# Shaping a minibinder for a Trichomonas vaginalis DNA polymerase

Our target is a DNA-directed DNA polymerase from Trichomonas vaginalis, and the chain we are working with may be just one domain of it.

Here is the target sequence: MLSDNMKQKSKKKLIADFDTVSLYPSAIARLYTLEGIPKVLKDEMLSTEYLMRHLFDDDQKEPIGEKFMSGFFVLIKITEIGIPRHFHLIVCDPELNPELNVPRSSNTCCLMYVDHITLQDLIKYQGVKCEVLQGYYYDGNRDMRIRDEVKKLFELKLKV

And here is our starting binder, 65 residues long: MLSKEEMKEELLKALDRIMESKNKVFHEKFEEYSEENPDVDYDELQGIIDLQKERAEEAIEAVVQ

Co-folded model of the target and the binder:
């Protein structure tokens, strides 16, 4: 039993240490780019409630002017980490957090630059609460061409 | 049949072309944009746009694995 499964146990341990099932859908969901020039977030937009509602809540989102928000890039201050995890989505850049003196890949409340995909992941998978300090948003279309290329190449790979 | 490295290479080439097009549009439109948004900086905005490339490269790496 132990000898036969040693190599497979090692491979399964690596997969189990990383919640890969929930990360593969996130990787595919990240395969787009955004059109347009980033616009400065105004003070009334600087909260996780506003950003999540305007980008991810299809029933409640409203346009900003004539266009809908399609993405953002913001500086956050993490104030709470509600779910302990073996993997670390939080990146504690020492140049941005010089007084913390912690490893870069620590699960630590810190200042961090994030895009909309990472912020959604932090909230969903680590229960993060944070203040949104400043940033930019996009209101151009999502350009799915790169995701389409992935689909074409995977279809070619599967045709064997 | 494409290898893992060949798939990655093709996707990175496609991403490069897409990002070159976006940066060209940004360069052509920045002067007009800056008139409506006087507090922004060309290099800062270009850096933010370029971060999309890094995000997409991460996703390509994960998908091709």
């Amino acid at each position: 039993m132990l000898s036969d499964n040693m190599k497979q146990k090692s491979k399964k341990k690596l997969i189990a240490d990383f919640d890969t099932v929930s990360l593969y859908p996130s990787a595919i969901a990240r395969l787009y780019t955004l059109e347009g020039i980033p616009k400065v977030l105004k003070d009334e937009m600087l909260s996780t409630e506003y950003l999540m509602r305007h980008l991810f809540d299809d029933d409640q989102k409203e346009p900003i002017g004539e266009k809908f928000m399609s993405g953002f890039f913001v500086l956050i201050k993490i104030t709470e980490i509600g779910i302990p995890r073996h993997f670390h989505l939080i990146v504690c850049d020492p140049e941005l957090n010089p007084e913390l003196n912690v490893p870069r890949s620590s699960n630590t409340c810190c200042l961090m630059y994030v895009d909309h995909i990472t912020l959604q992941d932090l909230i969903k998978y680590q229960g993060v609460k944070c203040e949104v300090l400043q940033g930019y948003y996009y209101d151009g279309n999502r350009d799915m061409r790169i995701r389409d290329e992935v689909k074409k190449l995977f279809e070619l790979k599967l045709k064997v | 049949m494409l290898s893992k490295e060949e798939m990655k290479e093709e996707l990175l080439k496609a991403l490069d072309r897409i990002m070159e097009s976006k940066n060209k549009v940004f360069h052509e439109k920045f002067e007009e944009y800056s008139e409506e948004n006087p507090d922004v900086d060309y290099d800062e905005l270009q850096g933010i746009i370029d971060l999309q490339k890094e995000r997409a490269e991460e996703a390509i790496e994960a998908v091709v694995q």

Let's walk across the site on the target. At one end, a helix presents Ile146, Val150, Leu153 and Phe154. In the middle runs a loop carrying Thr33, Leu34, Ile37 and Pro38. Then come strands bearing the aromatic rings of Phe73, Tyr113, Tyr136 and Tyr138. Charged residues are scattered among these, including Arg30, Asp115 and Asp143. The binder lays two helices against this surface.

Every structure and binding outcome you will meet here is a computational prediction, and none has been measured. At each step, a script makes a substitution in the best design so far, which I'll call the template. Only a predicted improvement is carried forward.

## Step 1: p.Ala59Arg

Think of p.Ala59Arg as a predicted upgrade to binding. We are on the binder's second helix, where alanine rests against the target's Arg30 and Leu31. Arginine reaches other target residues: it forms a salt bridge with Asp115, lies against Ile117 and hydrogen-bonds to Thr118.

Those partners previously belonged to the binder's Arg55. The pose now shifts, and Arg55 gives up both its salt bridge and its uncomfortable proximity to the target's positively charged Arg30. The binder's Met19 also meets the target's Thr33, and its Ile48 reaches the target's Tyr113 and Tyr138. So the benefit may come from the whole rearrangement. Arg59 joins the template.

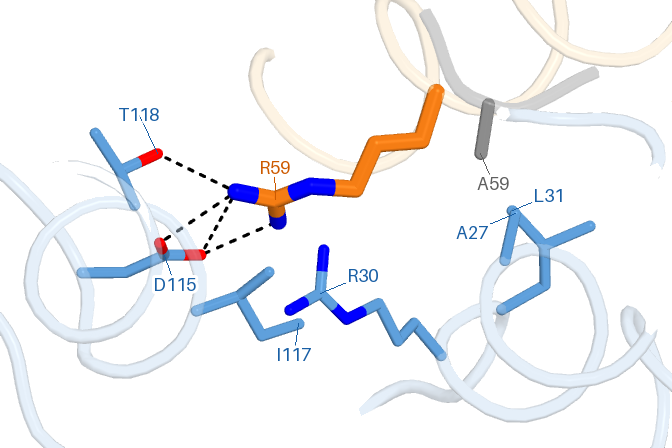
The p.Ala59Arg substitution, with the old side chain in gray, the new one in orange and target residues, including Arg30, Leu31, Asp115, Ile117 and Thr118, in blue. These views use one predicted model apiece and draw its polar contacts as dashes; the discussion ignores those that don't recur across predictions.

## Step 2: p.Phe26Met

For the p.Phe26Met variant, the interface is predicted to bind worse. Phe26, on the binder's first helix, sits against the target's Ile37, which methionine only grazes. The binder's Ile49 also leaves the target's Pro38, and new contacts from the binder's Met1 and Val40 apparently don't compensate. A slim, flexible chain may cover Ile37 less well than a ring does. We keep phenylalanine.

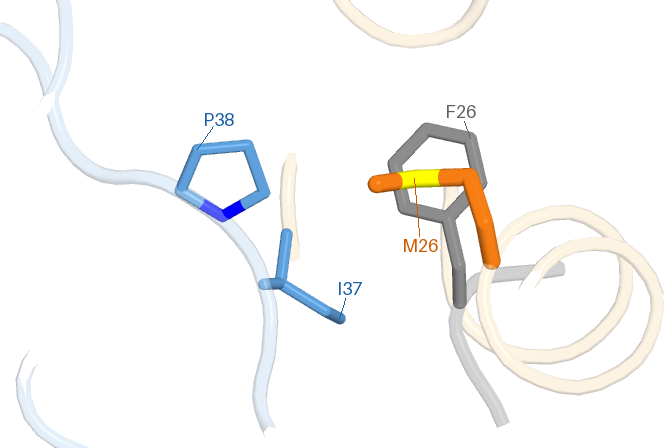
The p.Phe26Met substitution beside the target's Ile37 and Pro38.

## Step 3: p.Val25Arg

With p.Val25Arg installed, we expect a roughly equivalent binder. Neither side chain makes lasting contact with the target from this spot on the first helix, so the added charge presumably has no partner. The binder's Lys22 picks up a hydrogen bond to the backbone of the target's Leu34, without evident benefit. Valine stays.

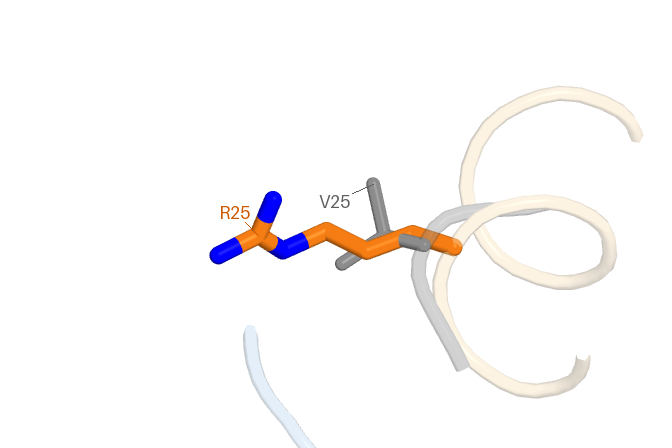
The p.Val25Arg substitution, with no target residue near enough to be drawn.

## Step 4: p.Ile48Val

Given p.Ile48Val, the variant is expected to roughly equal the template in binding. Ile48, on the second helix, nestles among the target's Pro38, Phe73, Tyr113, Tyr136 and Tyr138. Valine is one carbon shorter and loses only Tyr113. A branched, nonpolar side chain touching the rest of the cluster seems sufficient, though with no gain we retain isoleucine.

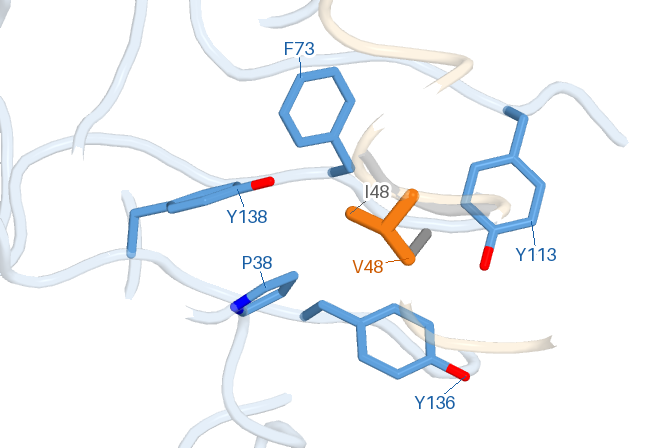
The p.Ile48Val substitution among the target's Pro38, Phe73, Tyr113, Tyr136 and Tyr138.

## Step 5: p.Arg55Trp

Think of p.Arg55Trp as a predicted downgrade to binding. In the template, this second-helix arginine hydrogen-bonds to the backbone of the target's Tyr113 and leans on Asp115. Tryptophan spreads across the target's Lys9, Phe73, Tyr113, Val114 and Asp115, but that hydrogen bond goes.

Now look further afield. The binder's Ile48 loses the target's Tyr113 and Tyr138, and the binder's Lys22 loses its hydrogen bond to the target's Thr33. My reading is that the bulky ring gains surface while unsettling the fit elsewhere. Arginine remains.

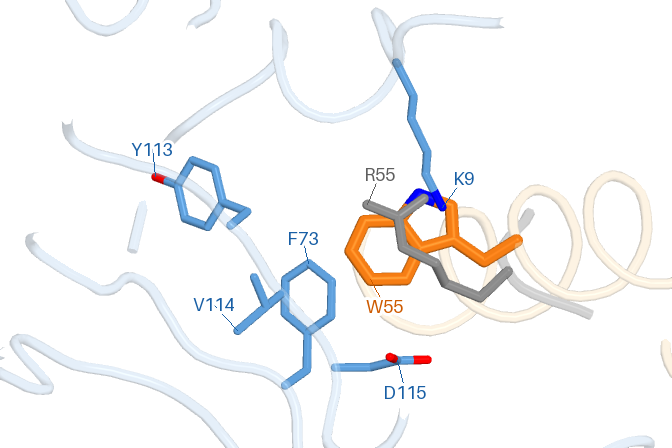
The p.Arg55Trp substitution with the target's Lys9, Phe73, Tyr113, Val114 and Asp115.

## Step 6: p.Phe26Leu

For the p.Phe26Leu variant, predicted binding is about the same. Leucine holds on to the target's Ile37, which methionine hardly touched. The binder's Lys22 trades its salt bridge with the target's Asp143 for a backbone hydrogen bond to Leu34.

The contact between the binder's Ile49 and the target's Pro38 disappears here too, so that loss alone is unlikely to explain the methionine result. Position 26 seems to need firm nonpolar contact with Ile37, whether aromatic or not. The template keeps Phe26.

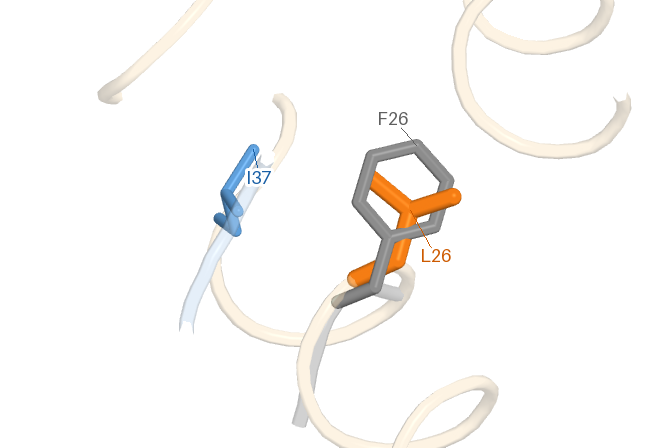
The p.Phe26Leu substitution next to the target's Ile37.

## Step 7: p.Lys29Arg

With p.Lys29Arg installed, the binder is modelled as about equivalent. Both long, positive side chains merely brush the target's Ile37 from the first helix, and a hydrocarbon offers arginine nothing to pair with. The hydrogen bond from the binder's Lys22 to the target's Leu34 backbone turns up again, to no apparent advantage. We stay with lysine.

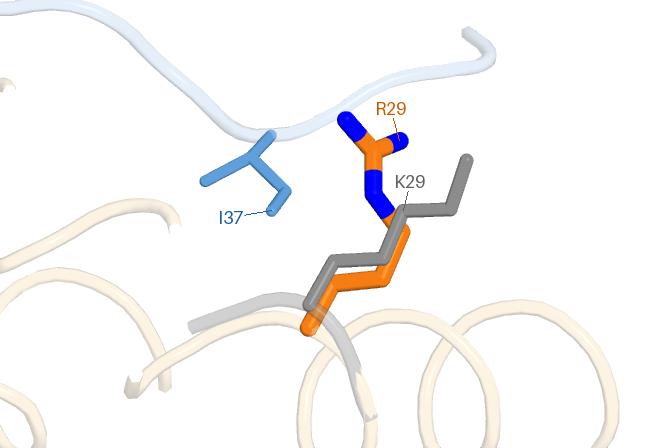
The p.Lys29Arg substitution near the target's Ile37.

## Step 8: p.Leu45Ala

Given p.Leu45Ala, the variant is expected to come out about level with the template in binding. Leucine, on the second helix, presses against the target's Pro38 and Tyr136, and alanine scarcely reaches either. You might expect a penalty, but the binder's Glu44 now settles against Tyr136, and its Val40 meets the target's own Val40. Perhaps these neighbors make up the difference, or perhaps leucine contributes little. We leave it in place.

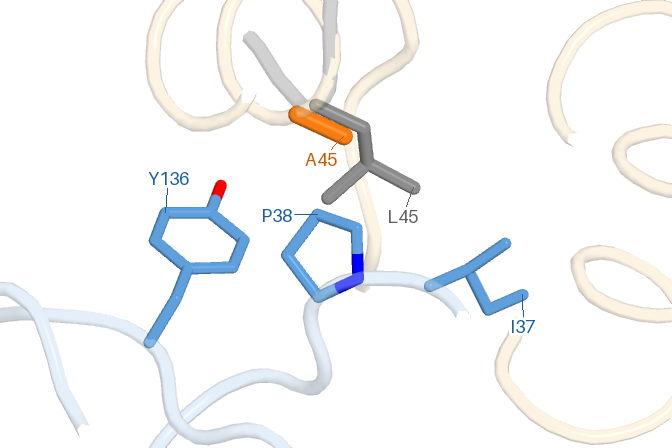
The p.Leu45Ala substitution with the target's Ile37, Pro38 and Tyr136.

## Step 9: p.Tyr33Phe

Think of p.Tyr33Phe as a setback for predicted binding. All we remove is a hydroxyl group on the first helix. Tyrosine lies against the target's Ile37 and Lys39 and hydrogen-bonds to the backbone of Pro38, whereas phenylalanine keeps only the Ile37 contact. The binder's Phe26 and Ile49 also slip off the target's Ile37 and Pro38, respectively. That suggests the hydroxyl pins the binder to this loop and helps seat its neighbors. Tyrosine stays.

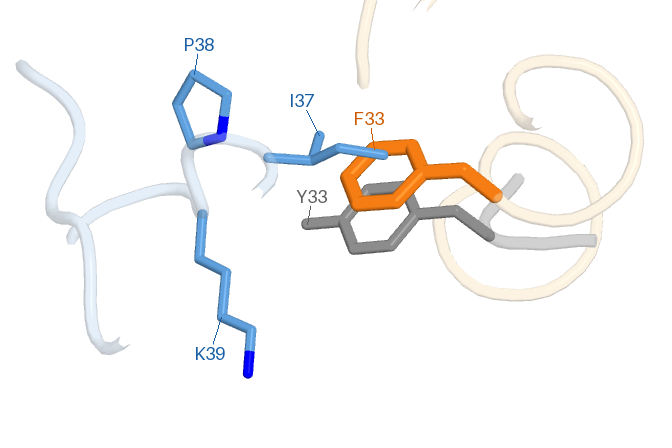
The p.Tyr33Phe substitution alongside the target's Ile37, Pro38 and Lys39.

## Step 10: p.Ile18Glu

For the p.Ile18Glu variant, the interface is computed to bind about as well as before. Isoleucine, on the first helix, touches the target's Arg145 and Ile146. Glutamate preserves both contacts and adds a hydrogen bond to the target's Thr33, but it also brings a negative charge close to the target's Asp143. The attraction and repulsion may roughly cancel. We keep isoleucine.

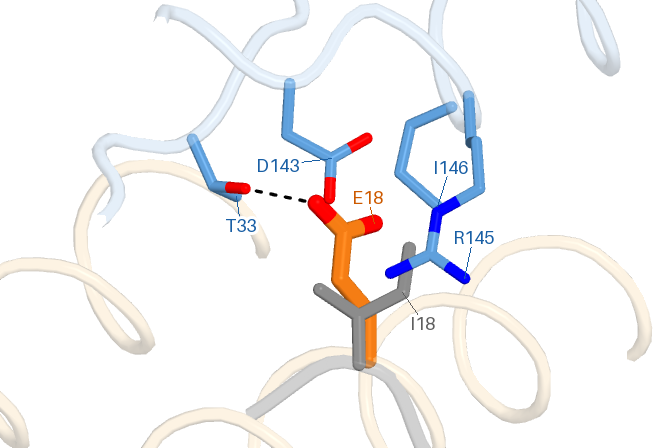
The p.Ile18Glu substitution with the target's Thr33, Asp143, Arg145 and Ile146.

## Step 11: p.Leu15Ile

With p.Leu15Ile installed, we again predict a comparable binder. Leucine, on the first helix, rests on the target's Ile146, while its isomer only skims Ile146 and Thr33. Meanwhile, the binder's Leu11 comes into contact with Ile146, so the nonpolar cover may simply pass between neighbors. Leu15 remains.

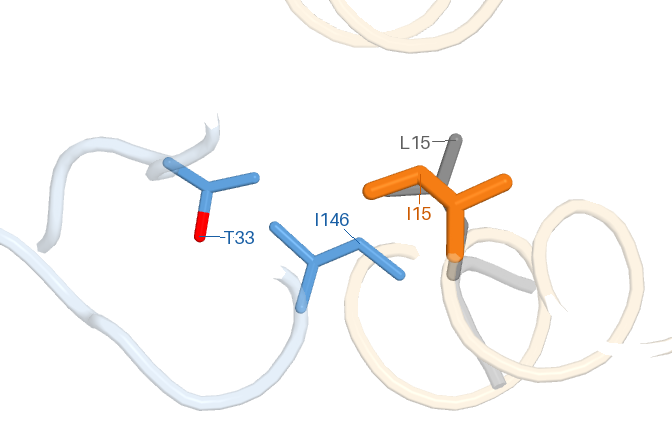
The p.Leu15Ile substitution near the target's Thr33 and Ile146.

## Step 12: p.Lys22Tyr

Given p.Lys22Tyr, the variant is expected to surpass the template in binding. From the first helix, lysine touches the target's Thr33 and Leu34, hydrogen-bonds to Thr33 and forms a salt bridge with Asp143. Tyrosine hydrogen-bonds to both Thr33 and Asp143, and its ring extends the packing along the target's loop to Glu35.

Notice that we give up a charge pair and still come out ahead. A plausible reason is that the rigid ring covers more of the loop, while the hydroxyl keeps the polar partners satisfied. Tyr22 joins Arg59 in the template.

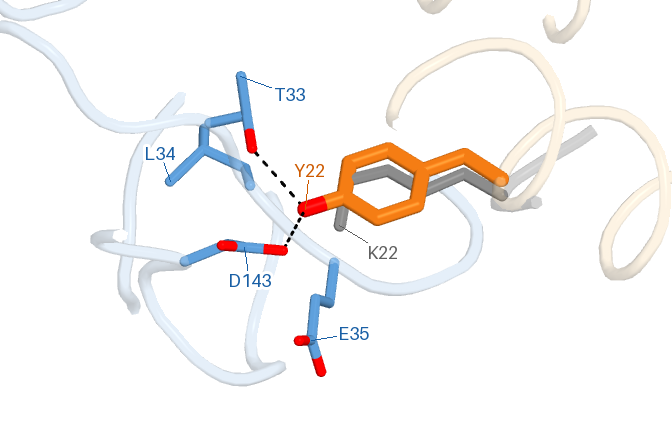
The p.Lys22Tyr substitution with the target's Thr33, Leu34, Glu35 and Asp143.

## Step 13: p.Ile48Val

Think of p.Ile48Val, now made alongside Tyr22, as roughly neutral for predicted binding. As before, valine lets go of the target's Tyr113 and keeps Pro38, Phe73, Tyr136 and Tyr138. Seeing this in both backgrounds strengthens the inference that this particular contact is dispensable. Isoleucine stays.

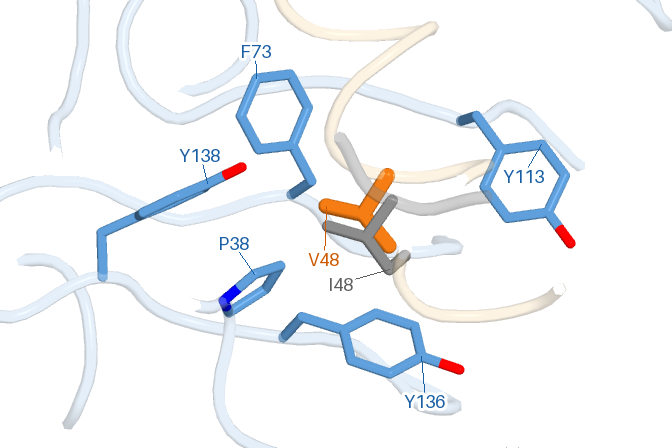
The p.Ile48Val substitution in the Tyr22 template, with the target's Pro38, Phe73, Tyr113, Tyr136 and Tyr138.

## Step 14: p.Tyr22Ala

For the p.Tyr22Ala variant, we predict weaker binding. Tyrosine's hydrogen bonds to the target's Thr33 and Asp143 vanish, along with its packing from Thr33 through Glu35, and alanine finds no stable contact. Taken with the lysine comparison, this suggests the position rewards reach and coverage. We can't separate ring from hydroxyl, since both go at once. We keep Tyr22.

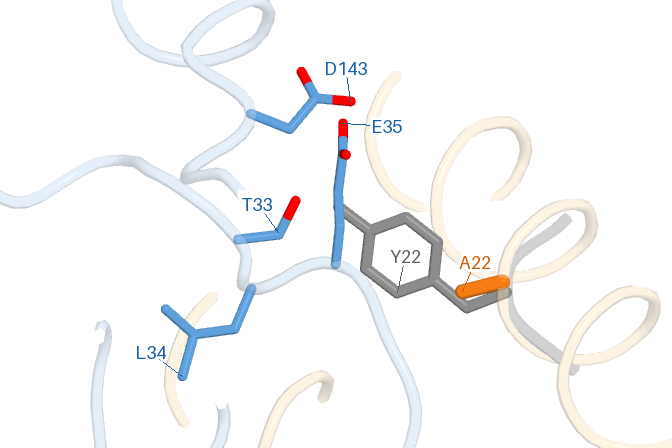
The p.Tyr22Ala substitution facing the target's Thr33, Leu34, Glu35 and Asp143.

## Step 15: p.Met7Trp

With p.Met7Trp installed, the binder is predicted to perform much like the template. Near the start of the first helix, methionine lies on the target's Leu153 and Phe154. Tryptophan covers Val150 and Leu153 instead, and the binder's Val63 also loses the target's Phe154. The larger ring appears to redistribute nonpolar contact without improving it, so methionine remains.

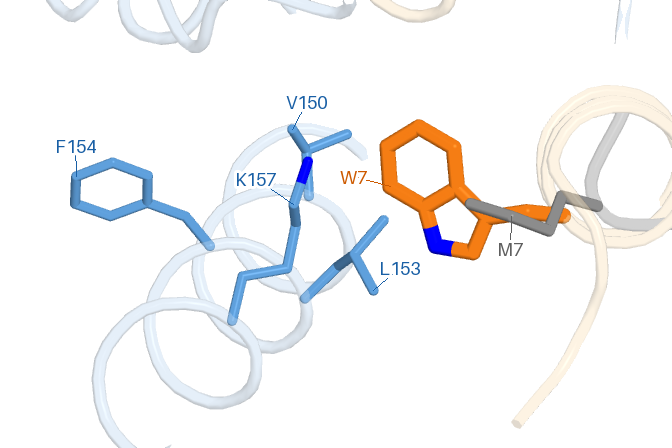
The p.Met7Trp substitution by the target's Val150, Leu153, Phe154 and Lys157.

## Step 16: p.Ile60Leu

Given p.Ile60Leu, the variant should roughly match the template in modelled binding. Either isomer reaches the target's Ile146 from the second helix. Nearby, the binder's Leu15 gains contact with Ile146, while its Met7 loses the target's Phe154. This nonpolar patch seems indifferent to where the side chain branches. We retain isoleucine.

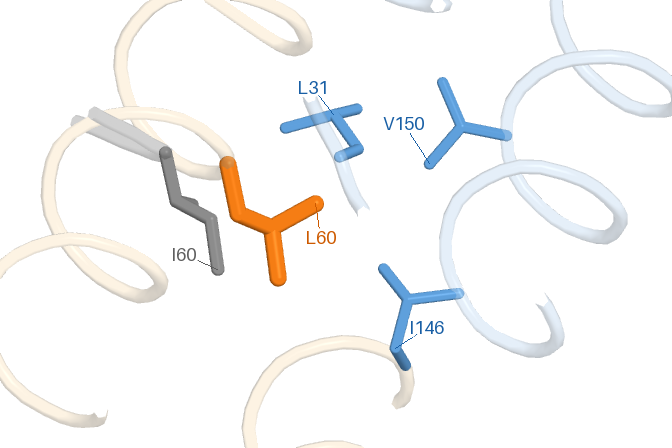
The p.Ile60Leu substitution with the target's Leu31, Ile146 and Val150.

## Step 17: p.Gln52Asn

Think of p.Gln52Asn as leaving predicted binding about where it is. Glutamine, midway along the second helix, touches the target's Thr33, Leu34 and Phe73, and hydrogen-bonds to Tyr138 and the Leu34 backbone. The shorter asparagine loses Thr33 and Tyr138 but keeps the rest, while the binder's Arg55 settles against the target's Asp115. The bond to Tyr138 therefore looks optional. The backbone bond may matter more, but both variants have it, so we can't tell. Glutamine stays.

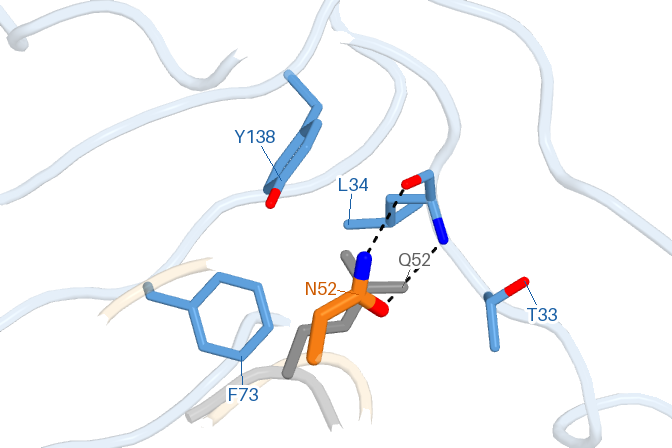
The p.Gln52Asn substitution among the target's Thr33, Leu34, Phe73 and Tyr138.

## Step 18: p.Ile18Phe

For the p.Ile18Phe variant, the interface is predicted to bind far worse. Phenylalanine touches the target's Arg145 and Ile146, just as isoleucine does, so its own contacts don't explain the drop. Our clue is one helical turn away, where the binder's Tyr22 stops packing against the target's Thr33 and Leu34. The rigid ring may crowd that tyrosine out of position. Since glutamate was tolerated here, bulk and shape look more important than polarity. We keep isoleucine.

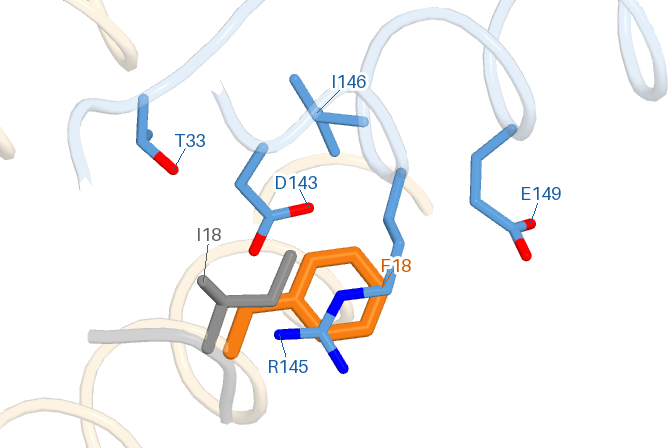
The p.Ile18Phe substitution with the target's Thr33, Asp143, Arg145, Ile146 and Glu149.

## Step 19: p.Arg59Ser

With p.Arg59Ser installed, we predict an inferior binder. Arginine's salt bridge to the target's Asp115, its hydrogen bond to Thr118 and its contact with Ile117 all disappear. Serine touches the target's Leu31, as alanine did, and a new contact between the binder's Val63 and the target's Ile28 apparently can't compensate. Both small residues fall short of arginine, which suggests that length and positive charge suit this spot. Arg59 stays.

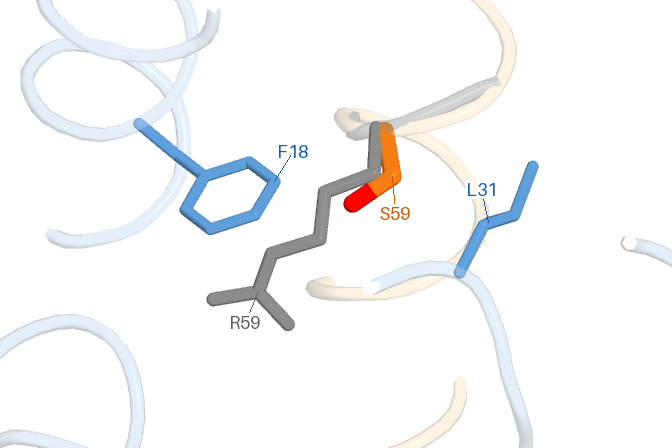
The p.Arg59Ser substitution, with the old binder laid onto the new pose and the target's Phe18 and Leu31 drawn.

## The resulting design

Our best design carries p.Lys22Tyr/p.Ala59Arg. It is predicted to bind far better than the starting design, and its interface is modelled with confidence.

Here is its sequence: MLSKEEMKEELLKALDRIMESYNKVFHEKFEEYSEENPDVDYDELQGIIDLQKERAEERIEAVVQ

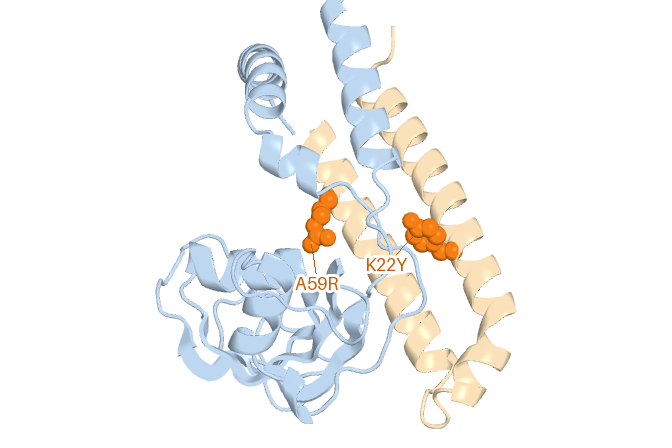
The whole final complex, with the target in pale blue, the binder in pale orange and the side chains that differ from the start as orange spheres.

## What this target wants from a binder

The predictions favor side chains that combine packing with a well-placed polar group. On the binder, that means arginine at 59 for the target's Asp115 and Thr118, tyrosine at 22 for its Thr33 and Asp143, and tyrosine at 33 for its Pro38 backbone. Arginine at binder position 55, bonded to the target's Tyr113 backbone, is also preferred over tryptophan.

Around these, the models support nonpolar cover with some freedom of shape: phenylalanine or leucine at binder position 26 for the target's Ile37, isoleucine or valine at 48 for the aromatic cluster, and isoleucine or leucine at 60 for the target's Ile146. Either amide serves at binder position 52, and the substitutions tried at 7, 15, 25, 29 and 45 make little predicted difference.

Finally, the predictions argue against shrinking binder position 22 or 59, removing the hydroxyl at 33, or putting methionine at 26. They also disfavor tryptophan at 55 and, most strongly, phenylalanine at 18 beside Tyr22. In both cases, the big ring touches the target, but other binder residues lose their hold.